The target was phospholipase D from Arcobacter.

Target sequence: MSKIFLVLFLLFSSSFASSKIYFLPKDAKIASEKIVLLIDNAKSSIDISMYNLSYNKLIDSLKRASKRGVIISLYLDKSKFKKSDKINNLVKNNGIKYKVLEKKNHLKLALFDKSIAVFGSANWTKESFGDNLEIIYMTDEHKDINQINEIFNSLEKNY

Starting binder sequence: DEEDAREIAELVREIREILRDFILLARSIASRGGGGPSDDDRELMSRLMSELIEALAKLFEVLAR

Predicted complex (target, then binder):
Amino acid sequence: MSKIFLVLFLLFSSSFASSKIYFLPKDAKIASEKIVLLIDNAKSSIDISMYNLSYNKLIDSLKRASKRGVIISLYLDKSKFKKSDKINNLVKNNGIKYKVLEKKNHLKLALFDKSIAVFGSANWTKESFGDNLEIIYMTDEHKDINQINEIFNSLEKNY
Amino acid sequence: DEEDAREIAELVREIREILRDFILLARSIASRGGGGPSDDDRELMSRLMSELIEALAKLFEVLAR
Repeated sequence: MSKIFLVLFLLFSSSFASSKIYFLPKDAKIASEKIVLLIDNAKSSIDISMYNLSYNKLIDSLKRASKRGVIISLYLDKSKFKKSDKINNLVKNNGIKYKVLEKKNHLKLALFDKSIAVFGSANWTKESFGDNLEIIYMTDEHKDINQINEIFNSLEKNY
Repeated sequence: DEEDAREIAELVREIREILRDFILLARSIASRGGGGPSDDDRELMSRLMSELIEALAKLFEVLAR
């Protein structure tokens, strides 16, 4: 098979999955911008389980997605929900579905259109992106997505 | 050869991701409804272009050997 034919075949194939690790704070700018791209391009749903959510860039993009009619479901930590004016304002004023979990929710996990996932050690806060050593993993690998969909189903049903 | 095929596959995957990111960025700018690209958008465009040029150069090198 010629190298050129291989390039053309692979370029137009829809079968490739991708995964990438971002190391913060080094990659903070590109990682936050990639999350904004995912939110702004979501077509149907965004599921998020997040311990601490205060990064205005990401919050503003969630508000835009809700205005476009994207169904956003947040799974929140009880103690942070009680203390955070930003989280309360976001869910009360923007048509965003939410559930406050009884068990401590230390996840940092998002799923876009049931098909692309972002997770790792970083809360969605300026501190986690700019000041802390963190990793963020972004993937559309089918095996991972299936497991992450099951996690969100469990958060909804069992917690 | 198998080593070239593996390298081609990785480079093509990278190029597809970069092109997808350009499309997502254009849609993101449009979705915000004002003023065109921000400074952050222009920096991301420049980074994506640099990555694309580098990936294409590597791909052409593999195709030539």

All structures and changes in binding described here were predicted by computation, not measured.

## Variant 1

The binder substitutions A9V, L24M, R32K and L44F were together predicted to be beneficial. V9 packed against target L10, which alanine had only grazed, M24 added target L38 to its contacts, and F44 added target I30. K32 lost arginine's salt bridge to target D40. Broader hydrophobic packing probably outweighed that loss, though no substitution could be credited alone. All four entered the baseline, the best design so far.

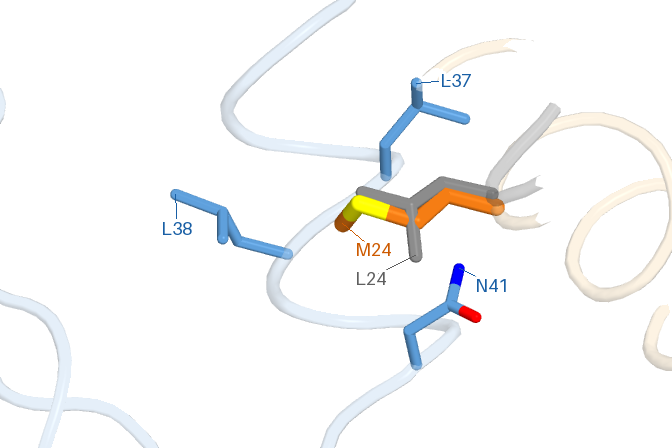
L24M beside target L37, L38 and N41, with the old side chain gray, the new one orange and target residues blue. Only one of the repeated predictions is pictured each time, with dashes for its possible hydrogen bonds; the text follows the consensus of the predictions, so the two can differ.

## Variant 2

Combining I8N, E43L and R47P sharply decreased predicted affinity. Binder position 8 stopped packing against target K3 and L6, while positions 43 and 47 lost salt bridges to target K29 and E33, respectively. Proline may also have distorted the binder's second helix. The baseline was kept.

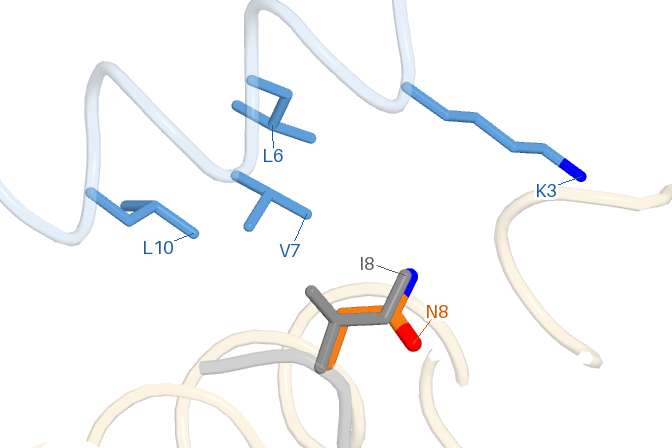
I8N with target K3, L6, V7 and L10.

## Variant 3

A variant carrying D21P, E43L, R47S and L59A greatly underperformed in silico and was discarded. The original residues had formed salt bridges to target K34, K29 and E33 and packed against target V7. The altered binder could not be placed reliably, so its contacts were unknown, but removing those side chains and putting proline in the first helix were plausible causes.

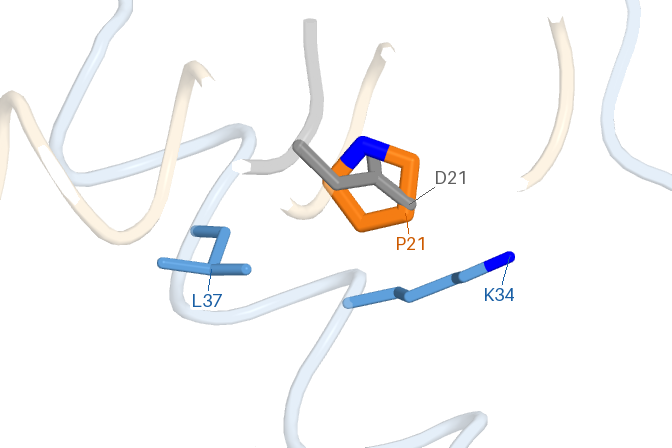
D21P with target K34 and L37.

## Variant 4

R27N alone was predicted to be advantageous and joined the baseline. The arginine had rested against target N41, close to the positive charge of target K43. Asparagine instead hydrogen-bonded to target N41, so the gain probably came from exchanging charge repulsion for a polar partnership.

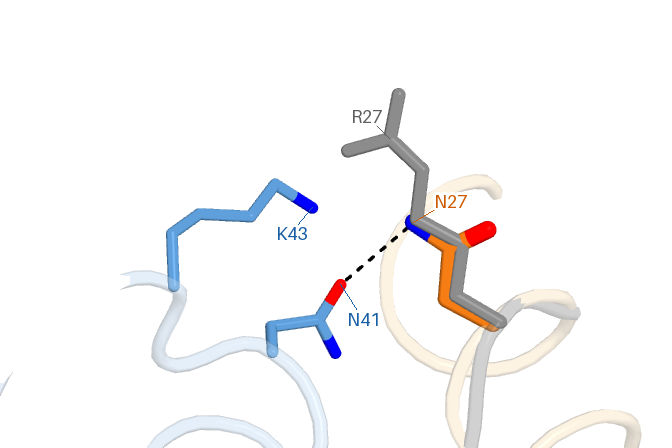
R27N with target N41 and K43.

## Variant 5

D4E was predicted to be neutral. Glutamate preserved the salt bridge to target K3 but lost the packing against it, while binder L63 gained a backbone hydrogen bond to that lysine. Either acid apparently served, and the baseline retained D4.

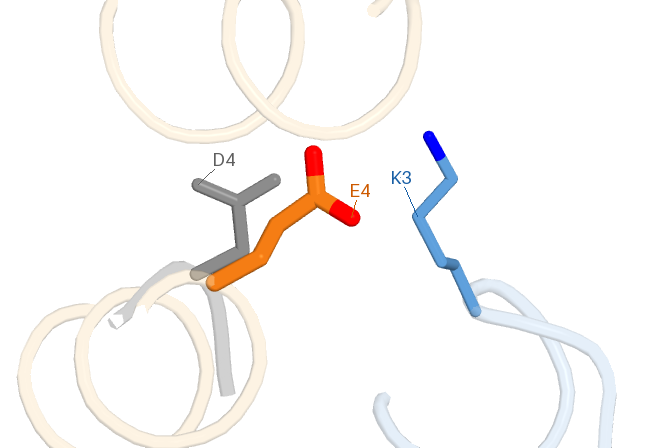
D4E beside target K3.

## Variant 6

S28E was predicted to be strongly deleterious. Serine had hydrogen-bonded to target D40, whereas glutamate placed a negative charge beside that acid. The lost bond and likely repulsion seemed to outweigh new packing against target L37 and a salt bridge from binder R20 to target D140. The baseline kept S28.

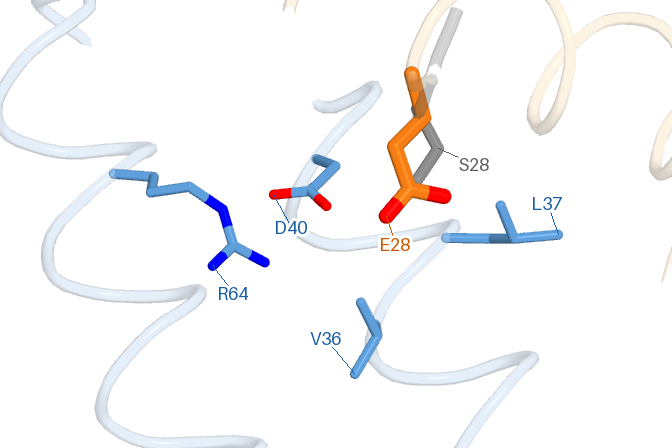
S28E among target V36, L37, D40 and R64.

## Variant 7

With S28H, F44L, F60L and L63V, predicted affinity fell steeply, and the baseline stood. H28 still hydrogen-bonded to target D40, but L44 only brushed target I30, E33 and L37, and V63 lost target V7. Binder position 60 made no stable contact with either side chain. Reduced hydrophobic coverage was a reasonable explanation, although histidine's bulk could have contributed.

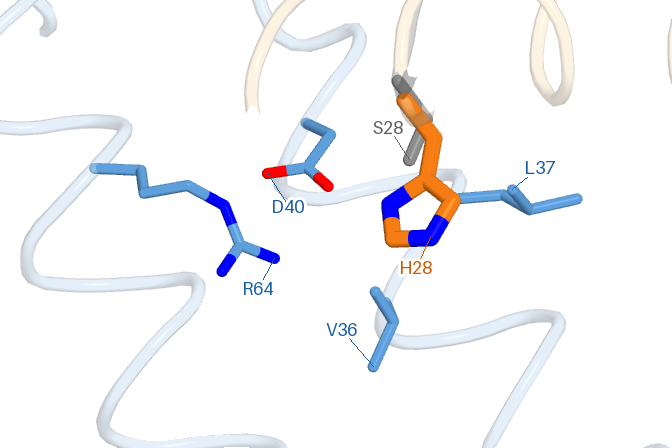
S28H among target V36, L37, D40 and R64.

## Variant 8

The combination of I8Q, R16Y and L63Q underperformed in silico and was dropped. The glutamines gave up packing against target K3, L6 and V7, suggesting that this largely nonpolar stretch preferred hydrophobic partners. Y16 traded a hydrogen bond to the backbone of target L10 for packing against target S13 and F16. Binder D4 also lost its salt bridge to target K3.

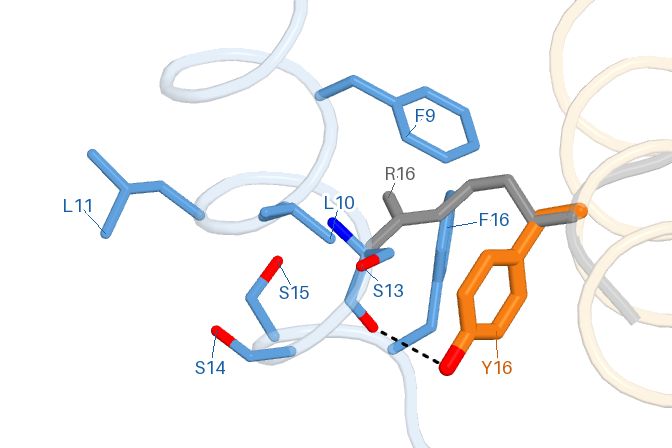
R16Y near target L10, L11, S13 and F16.

## Variant 9

Introducing A5T, F22L and S31V increased predicted affinity, and all three were carried forward. T5 packed against target L6, and V31 against target D40 and R68, where their predecessors had made only glancing contact. Binder N27 gained a hydrogen bond to the backbone of target D40, while position 22 remained out of steady contact. Modestly larger side chains may have filled gaps at both ends of the first helix, but their effects were not separated.

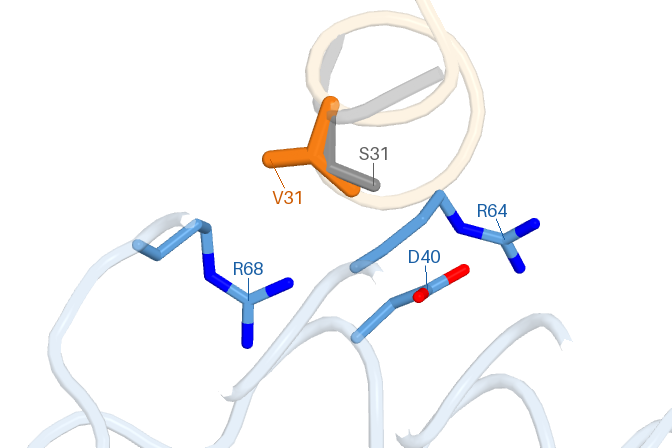
S31V with target D40, R64 and R68.

## Variant 10

E17Q, R20L and D21Y were jointly predicted to be highly damaging. Q17 gained a hydrogen bond to target S18, and Y21 lay against target K34 and L37. However, the salt bridges from binder R20 to target D140 and from binder D21 to target K34 both disappeared. Those charge pairs were probably worth more than the new contacts, and they stayed in the baseline.

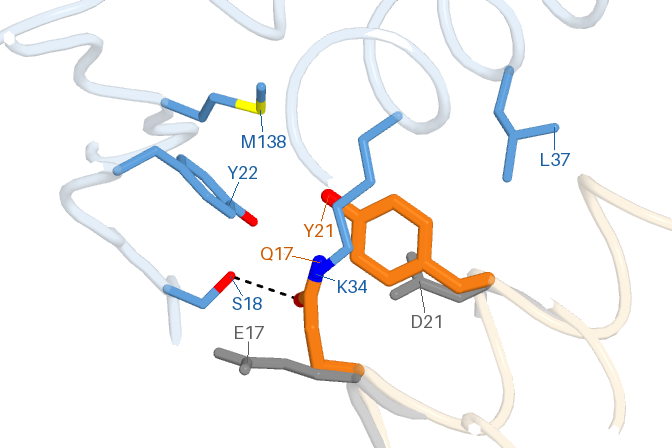
D21Y and E17Q near target S18, K34 and L37.

## Variant 11

M24F was predicted to be tolerated, without a gain that would change the baseline. Phenylalanine maintained the contacts with target L37 and N41 but lost target L38. Either that contact mattered little, or gains elsewhere, such as binder V12 meeting target F16, compensated.

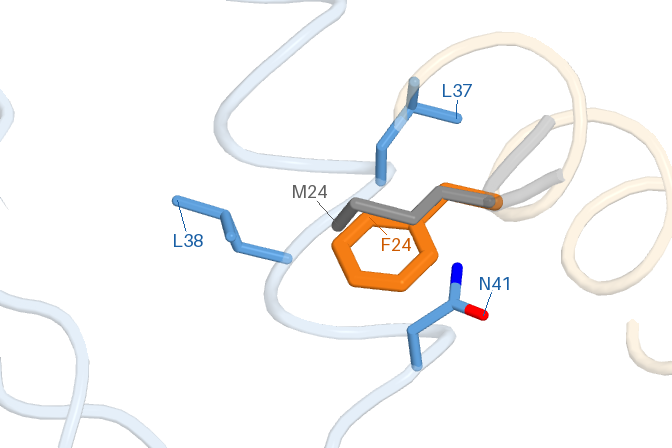
M24F beside target L37, L38 and N41.

## Variant 12

Together, D1S, E3Q and M24L left predicted affinity essentially unchanged and were not adopted. Binder positions 1 and 3 had no persistent target contact before or after. Leucine, the starting residue at position 24, kept target L37 and N41 but lost target L38, again suggesting that this contact was dispensable.

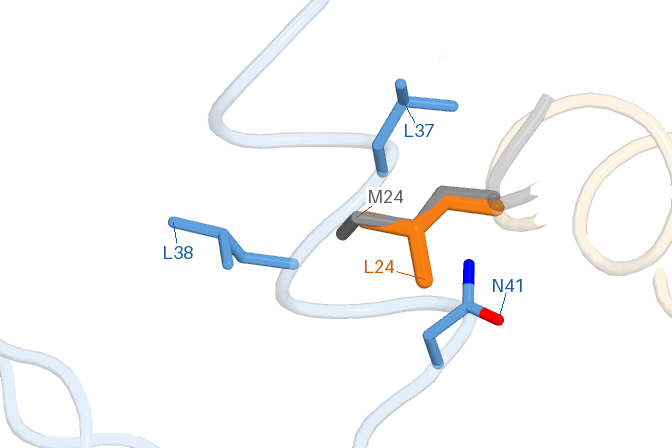
M24L beside target L37, L38 and N41.

## Variant 13

The set R20Y, M24W and V31A performed far below the baseline in silico and was rejected. W24 retained methionine's contacts, but Y20 lost the salt bridge to target D140, and A31 no longer reached target R68. Binder N27 also lost its bond to the backbone of target D40. These losses could explain the decline, though a cost from tryptophan's size was not excluded.

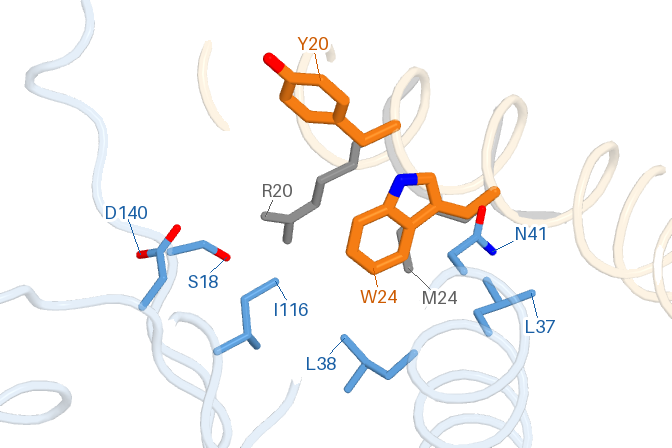
M24W and R20Y near target L37, L38, N41 and D140.

## Variant 14

I8V, V9D, R16E and S28I were collectively predicted to be severely deleterious, leaving the baseline unchanged. No reliable bound arrangement emerged, so only the old contacts offered clues. Binder V9 had packed against target L10, an unpromising partner for aspartate. Binder R16 had donated hydrogen bonds to the backbone of target L10 and S13, which a charged glutamate side chain cannot do. Isoleucine likewise lacked serine's hydroxyl for bonding to target D40.

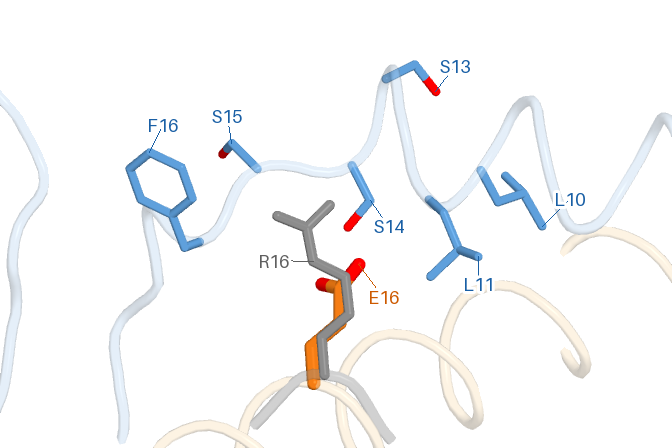
R16E near target L10, L11, S13 and F16.

## Variant 15

The binder substitution D40E had a neutral predicted effect and was not retained. Aspartate had made no lasting contact, whereas the longer glutamate formed a salt bridge to target K57 while approaching target E33. Attraction and repulsion may have cancelled.

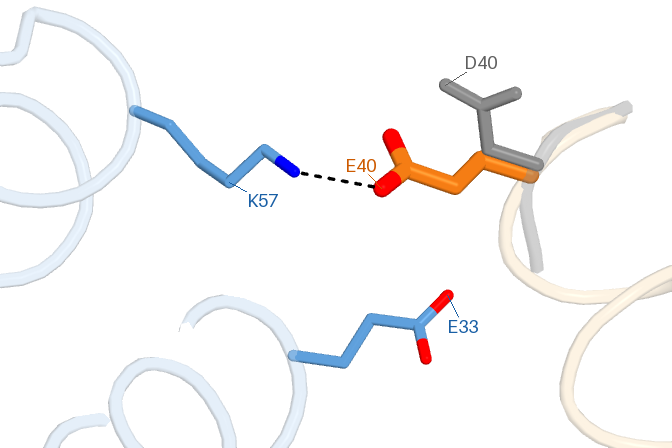
Binder D40E with target E33 and K57.

## Variant 16

V31A, F44L and A55P produced a large decrease in predicted affinity and were set aside. A31 lost target R68, L44 lost target I30 and L37, and binder N27 lost its bond to the backbone of target D40. Binder position 55 had no stable target contact, but proline there may have compounded the reduced packing by disrupting the second helix.

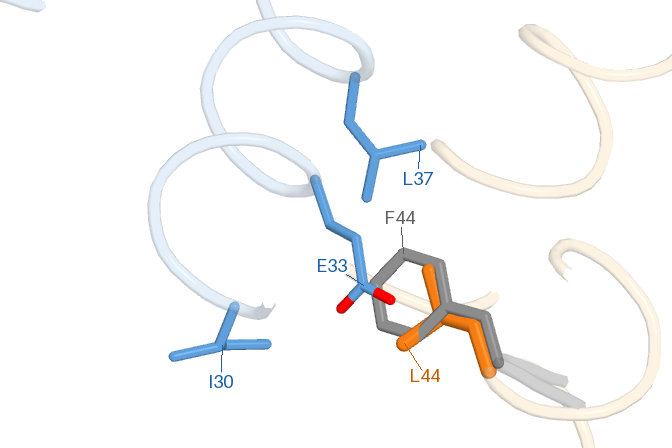
F44L with target I30, E33 and L37.

## The resulting design

The best design carried A5T, A9V, F22L, L24M, R27N, S31V, R32K and L44F. It far outperformed the starting binder in silico, and its interface was predicted with confidence.

Final binder sequence: DEEDTREIVELVREIREILRDLIMLANSIAVKGGGGPSDDDREFMSRLMSELIEALAKLFEVLAR

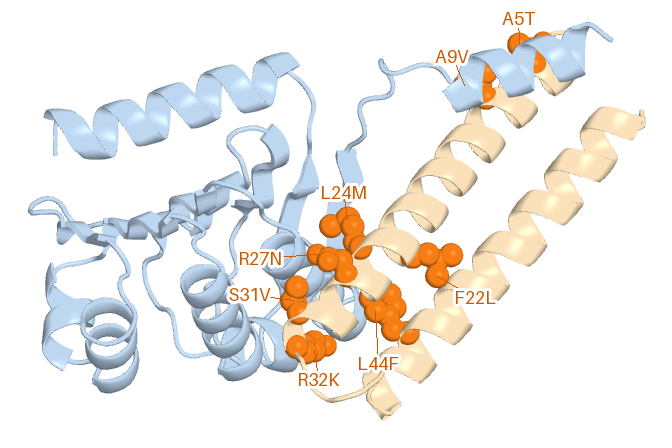
The final complex, with the target pale blue, the binder pale orange and side chains that differ from the start as orange spheres.

The predictions favored hydrophobic coverage of two target patches. Binder T5, I8, V9, V12, L59 and L63 covered target L6, V7, L10 and L11, while binder M24, L25 and F44 covered the region around target I30 and L37. Binder position 24 accepted methionine, leucine or phenylalanine. Phenylalanine at 44 and valine at 31 appeared preferable to the smaller residues tried, although that evidence came from combined substitutions.

Around these patches, the predictions favored matched polar groups on the binder: an acid at 4 for target K3, arginine at 16 for the target backbone, and R20 and D21 opposite target D140 and K34. Single substitutions gave the clearest support for compact, neutral hydrogen-bonding residues, with binder N27 facing target N41 and binder S28 facing target D40. The changes to avoid, by these predictions, were an acid at binder position 28 and combinations that put proline in a helix, made hydrophobic contact residues strongly polar, or removed the central salt bridges.